A minibinder against a dinitrogenase iron-molybdenum cofactor biosynthesis domain

The surface covered by the binder was a patch of β-strands, bordered by loops and helices, on a dinitrogenase iron-molybdenum cofactor biosynthesis domain-containing protein from Eubacteriales. It presented a mixture of hydrophobic, polar and charged side chains.

Target sequence: MSNSVSQAQPTLVIDCCSNRIRIHRRTLHLLGDPEYVQILINPTTRCIALRSSTDKRAERIHWNAIGEKQCCEFYSKYLIRQIRKVLFDVDTKQAYRIMGQFVAREELVYFCADKAVSISNYKEELE

Starting binder, 63 residues: QEPEAEERERRVREFVAERKLSLEIVPVGDSYIYIIRTPNGVYLWFMYFANGKDIDLEALLAL

Computed backbone of the complex, before any changes:
Amino acid sequence: MSNSVSQAQPTLVIDCCSNRIRIHRRTLHLLGDPEYVQILINPTTRCIALRSSTDKRAERIHWNAIGEKQCCEFYSKYLIRQIRKVLFDVDTKQAYRIMGQFVAREELVYFCADKAVSISNYKEELE
Amino acid sequence: QEPEAEERERRVREFVAERKLSLEIVPVGDSYIYIIRTPNGVYLWFMYFANGKDIDLEALLAL
Repeated sequence: MSNSVSQAQPTLVIDCCSNRIRIHRRTLHLLGDPEYVQILINPTTRCIALRSSTDKRAERIHWNAIGEKQCCEFYSKYLIRQIRKVLFDVDTKQAYRIMGQFVAREELVYFCADKAVSISNYKEELE
Repeated sequence: QEPEAEERERRVREFVAERKLSLEIVPVGDSYIYIIRTPNGVYLWFMYFANGKDIDLEALLAL
């Protein structure tokens, strides 16, 4: 159940059909407006973590492109396959929204499988 | 348990070397984040030591 009045919380959308990951702008602000973000997968806890990075091999944040959507999008069949394998059923074609938690001590935003909610057949979210 | 933590780090380093991956270890307070990346594809993993808790090497090996 989404909570539209708490849009300040970090959110991550994993779209297994379109092979797309969407990171809301507020999540990036919690990480200190990074130029690059590492997308980390923990197979033991079944979580995704986002970490600020200066490593050019990480995912670059195109701040000028966020604009009206208020989010940053990444497309990768490979990354989505790994996420499906670790967090979800490998046969899923659905999209999931995961409410996250910033942990200041670790400077990470966590998004865990037990918090994922299917948003199947959803149109592009209209914020 | 410090000896178990040292052995686990050794096994993680061995895992990475055997598979020609890169490893970054990031200290966070009194804990560590292990980040593993492949040279030919972006493949990021992390493991987390907190207050002596063990990394689950079996889960890492299953990947």

All structures and effects on binding described here came from prediction, and are presumably reasonable estimates rather than measurements. Each step made two substitutions in the binder and was compared with the reference, the best design up to that point.

The first step combined E24→R and D30→T. In the first strand, E24 had grazed target Q38 and R51, while loop residue D30 had formed a salt bridge with target R105. The pair was predicted to impair binding. R24 brought a positive charge near target R51 and T30 made no steady contact, so both repulsion and the lost bridge may have contributed.

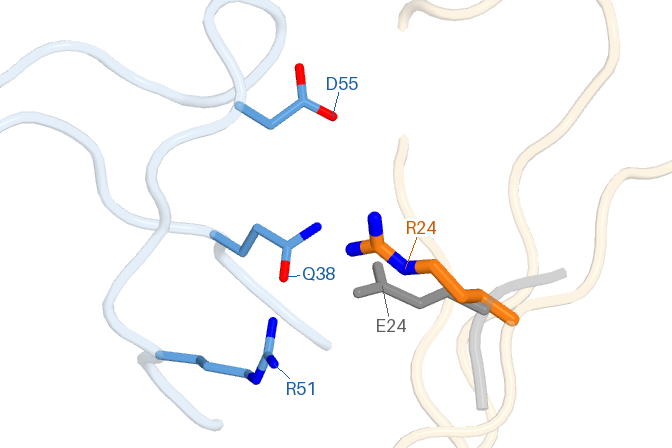
E24→R near target Q38, R51 and D55, with the old side chain gray, the new one orange and target residues blue. In every panel, a dashed line is a polar contact in that particular model; a bond that most other predictions lack is treated as absent in the text.

L44→R and F46→R altered third-strand residues that had lightly touched target I41 and N42, respectively. The step was predicted to be very harmful. The binder could no longer be placed with confidence; presumably this largely nonpolar stretch accommodated two long, charged side chains poorly.

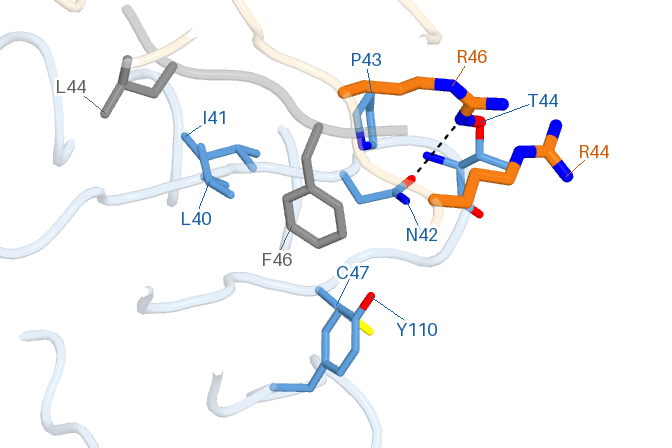
L44→R and F46→R beside target I41, N42 and P43.

Next came Y43→K and F46→M, in the same strand. Y43 had lacked a steady partner, and F46 had brushed target N42. These were predicted to impair binding. K43 only skimmed target Q38, I39 and L40, while M46 packed against target L40 and A49 and formed a backbone hydrogen bond with I41. The added contacts did not explain the decline.

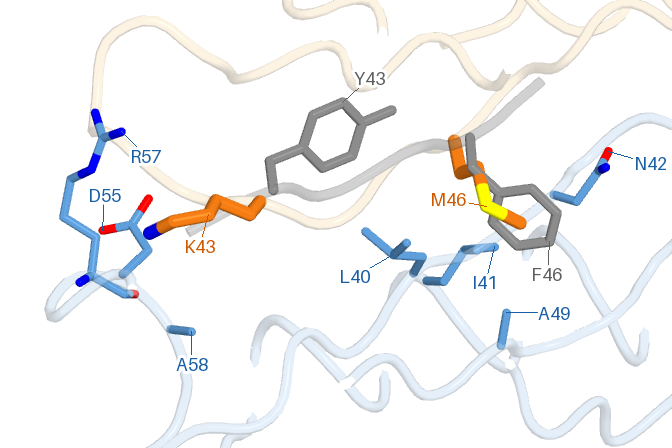
Y43→K and F46→M with target L40, I41 and A49.

V28→H and W45→Y replaced a first-strand valine resting on target E106 and a third-strand tryptophan resting on target I41. The combination was predicted to be harmless, though no improvement, and was not kept. H28 hydrogen-bonded to target E106, and Y45 lay against target L40, I41, N42 and A49, pairing its backbone with I41. Loss of the bridge from binder D30 to target R105 may have offset these gains.

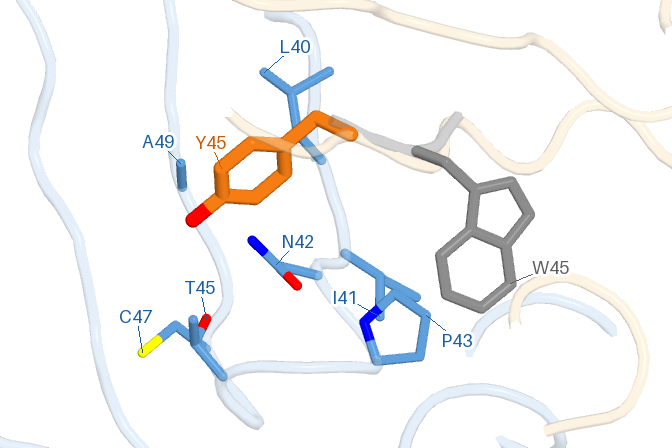
W45→Y among target L40, I41, N42 and A49.

The following step joined I35→L to D56→N. In the second strand, I35 had packed against target L40 and R51, and loop residue D56 against target T44. Together they were predicted to be harmful. N56 added a hydrogen bond to target T44, but L35 barely reached target Q38, L40 and R51. Isoleucine, whose β-branching favors strands, may have suited this position better.

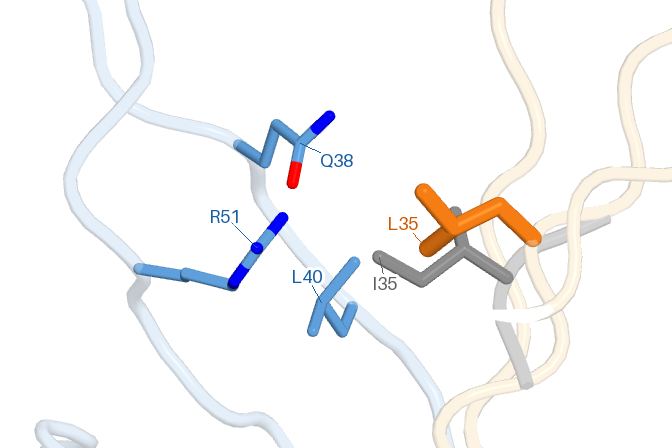
I35→L facing target Q38, L40 and R51.

I33→M and L44→Y changed a second-strand residue lying on target L108 and the leucine that grazed target I41. This step was predicted to improve binding, and it became the reference. M33 kept the old contact, whereas Y44 packed on target I41 and P43 and hydrogen-bonded to Q82. A ring with a polar tip plausibly suited this meeting of nonpolar surface and helix glutamine, although it was not tested alone.

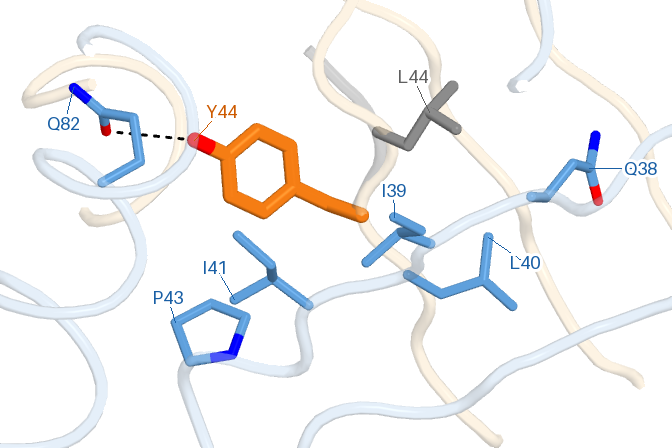
L44→Y with target I41, P43 and Q82.

On this background, I35→L was paired with R37→K in the second strand. I35 had touched target R51, and R37 had lain against target R57 despite their like charges. The substitutions were predicted to impair binding severely. L35 met target L40 instead, and K37 kept the repulsion without the packing. Arginines can stack their flat guanidinium groups, which lysine cannot imitate, and that may account for part of the loss.

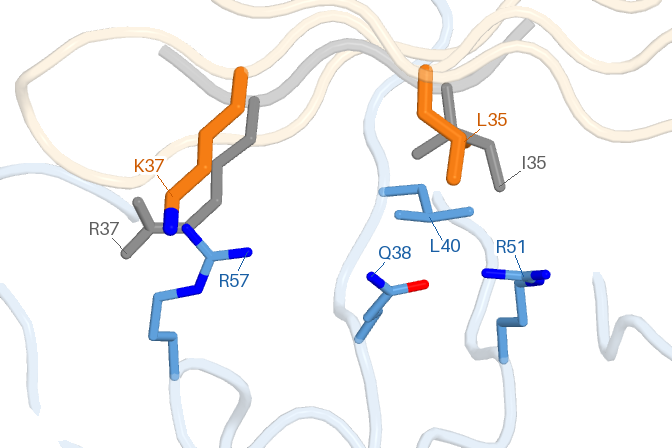
I35→L and R37→K near target L40, R51 and R57.

R37→P removed the same arginine from target R57, while K53→R replaced a loop residue in slight contact with target T44. The result was predicted to be harmful. Neither new residue held a steady contact, and binder Y44 lost its packing on target P43. Proline, lacking a backbone NH, may also have disturbed the strand.

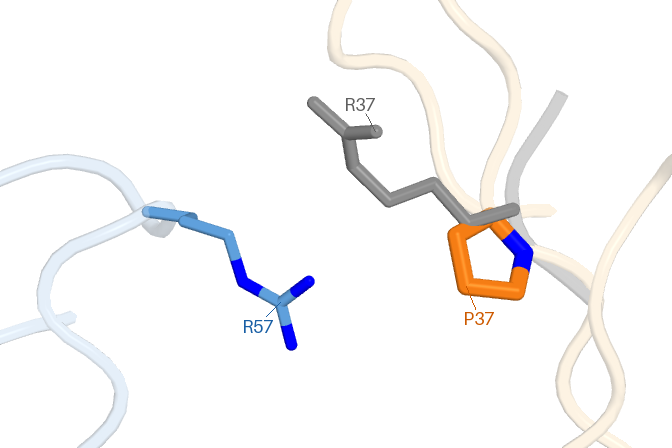
R37→P opposite target R57.

V26→E was then combined with W45→Y. First-strand V26 had just reached target R51, whereas W45 in this reference spread over target L40, I41, N42, C47, I48, A49, L108 and Y110. Binding was predicted to be essentially unchanged, and the reference stood. E26 formed a salt bridge with target R51 as binder E24 lost one, apparently an even exchange. Y45 covered less surface but preserved the backbone bonds to target I41 and N42, suggesting that a smaller ring sufficed.

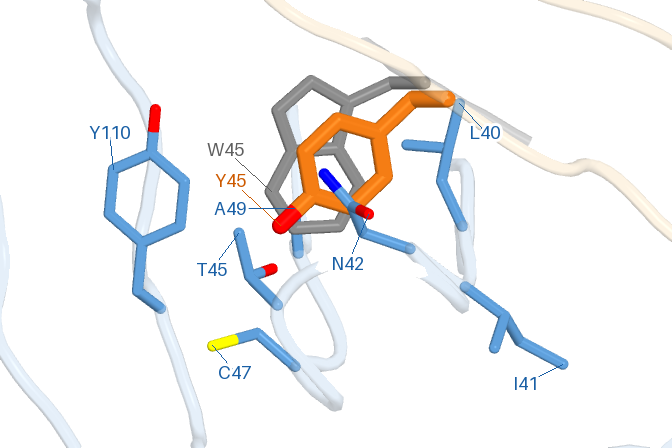
W45→Y against target L40, I41, N42, A49 and Y110.

R37→H and L63→Y replaced the arginine beside target R57 and the terminal leucine, which rested on target K85. They were predicted to impair binding. Y63 packed on target K85 and V86 and made a backbone hydrogen bond to Q82, but H37 merely brushed target Q38 and D55. Losing the packing on target R57 again seemed the likelier cause.

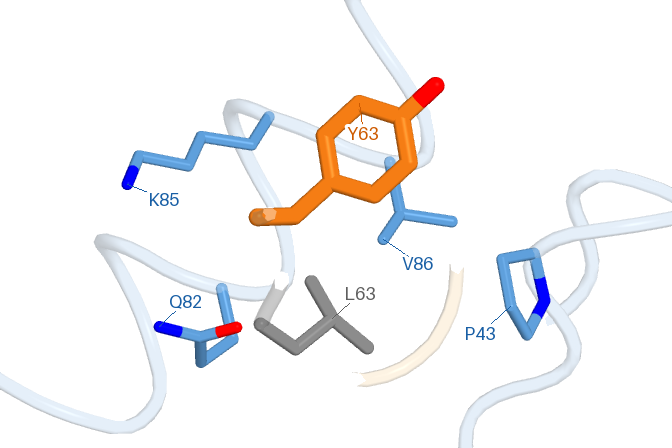
L63→Y near target Q82, K85 and V86, with the old binder laid onto the new pose.

M33→I restored the original residue over target L108, and W45→F replaced the tryptophan that spanned the target's strands from L40 to Y110. The pair was predicted to be helpful and was carried forward. I33 still touched target L108. F45 packed on target L40, I41, N42, A49 and Y110 with the backbone bonds intact, and binder I35 regained target L40. A compact, wholly nonpolar ring may have seated better, though isoleucine could share the credit.

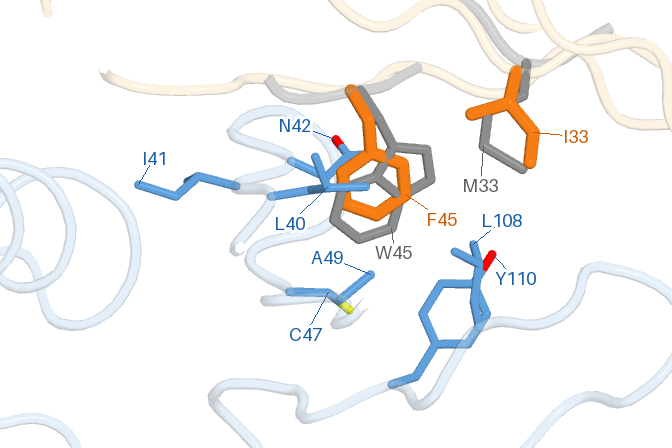
M33→I and W45→F with target L40, I41, A49, L108 and Y110.

N40→Y and Y44→I followed. Loop residue N40 had both packed against and hydrogen-bonded to target Y78, while Y44 had engaged target I41, P43 and Q82. This step was predicted to be harmful. Y40 kept only the packing on target Y78, and I44 reached only target P43. The shorter side chain at position 44, unable to bond to the glutamine, was a likely cause.

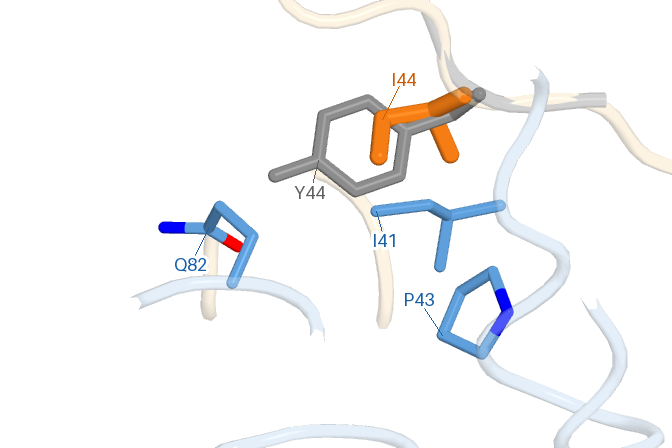
Y44→I beside target I41, P43 and Q82.

S22→D and F46→M changed a first-strand serine at the fringe of target R57 and the phenylalanine now packed on target P43. These were predicted to impair binding. D22 gained a salt bridge with target R57, but M46 only grazed target N42. The exposed bridge probably could not make up for losing the aromatic ring.

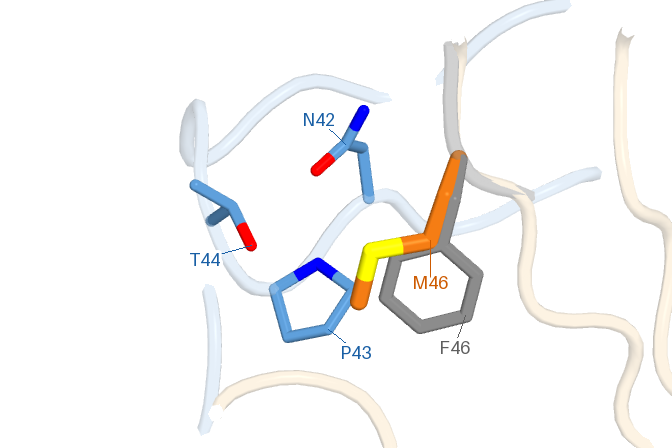
F46→M near target N42, P43 and T44.

N40→L replaced the asparagine bonded to target Y78, and L61→E a second-helix leucine with no steady target contact. The combination was predicted to improve binding, making it the new reference. L40 packed on target Y78 without a hydrogen bond, and E61 stayed clear of the target. Leucine may have offered the ring a better nonpolar partner, or glutamate may have suited the binder's surface; the two effects were not separated.

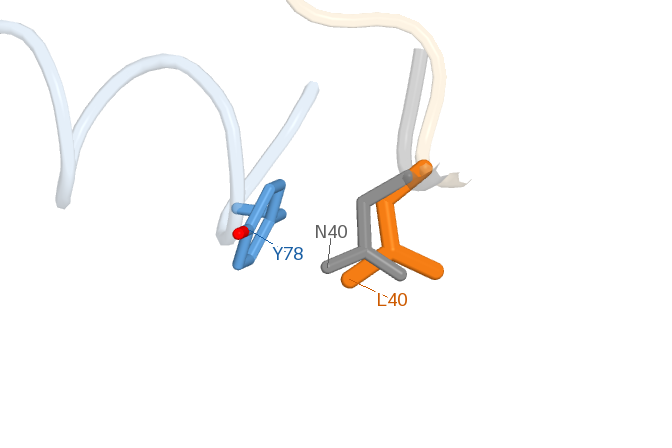
N40→L against target Y78.

S22→E and F46→K revisited the serine bordering target R57 and the ring on target P43. They were predicted to be strongly harmful. E22 bridged to target R57, while K46 bridged to target E106 and hydrogen-bonded to Y110. The binder shifted, however, and its E24 and I35 both lost target R51. The new ion pairs seemingly came at the price of a poorer overall fit.

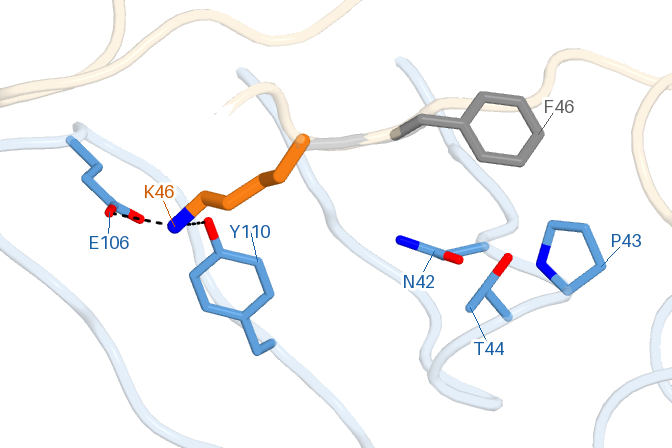
F46→K with target P43, E106 and Y110.

V28→Y was combined with F46→K, replacing residues that had packed on target R105 and E106 and on target P43, respectively. This step was predicted to impair binding greatly. Y28 hydrogen-bonded to the backbone of target E106, and K46 again reached target E106 and Y110. The binder moved, with its V42 leaving target Y78 and Q82 and its Y43 taking the backbone pairing's neighboring surface on target I41. Since both shifted designs carried K46, the lysine was the probable cause.

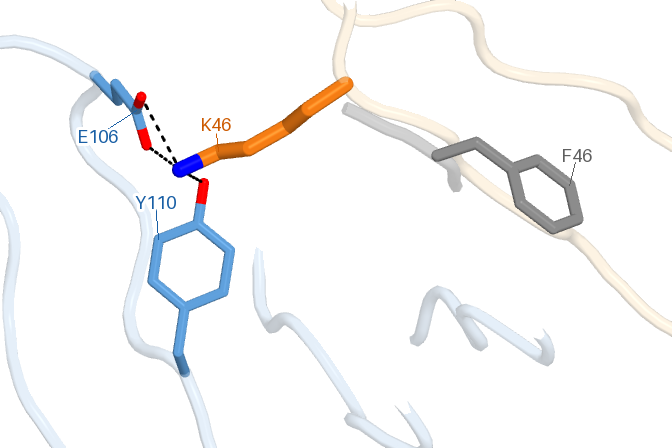
F46→K near target E106 and Y110, with the old binder laid onto the new pose.

The best design overall carried N40→L, L44→Y, W45→F and L61→E. It was predicted to bind far better than the starting binder, with a confidently modelled interface.

Final binder: QEPEAEERERRVREFVAERKLSLEIVPVGDSYIYIIRTPLGVYYFFMYFANGKDIDLEALEAL

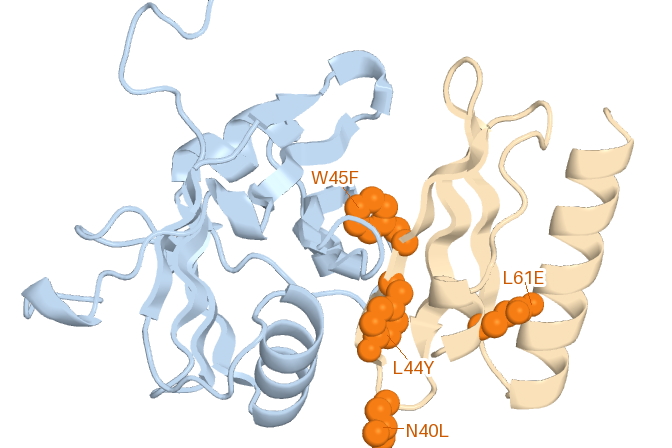
The whole final complex, with the target pale blue, the binder pale orange and side chains that differ from the start as orange spheres.

The predictions favored a binder whose third strand paired through its backbone with target I41 and carried a run of aromatic residues. Y43 lay on target Q38 and L40, Y44 linked target I41 to Q82, F45 covered target L40, A49 and Y110, and F46 rested on target P43. Beside them, nonpolar binder L40 and V42 met target Y78. Toward the charged rim, the favored binder residues were acidic E24 at target R51, I35 over target L40 and R51, V28 at target R105 and E106, and R37 against target R57 despite the like charge.

The predictions disfavored designs with positive charges at binder positions 24, 43, 44 or 46, with leucine at 35, or with any tested replacement of R37 or F46, although each change was judged alongside another. Added salt bridges were not expected to compensate for lost packing in the central strand.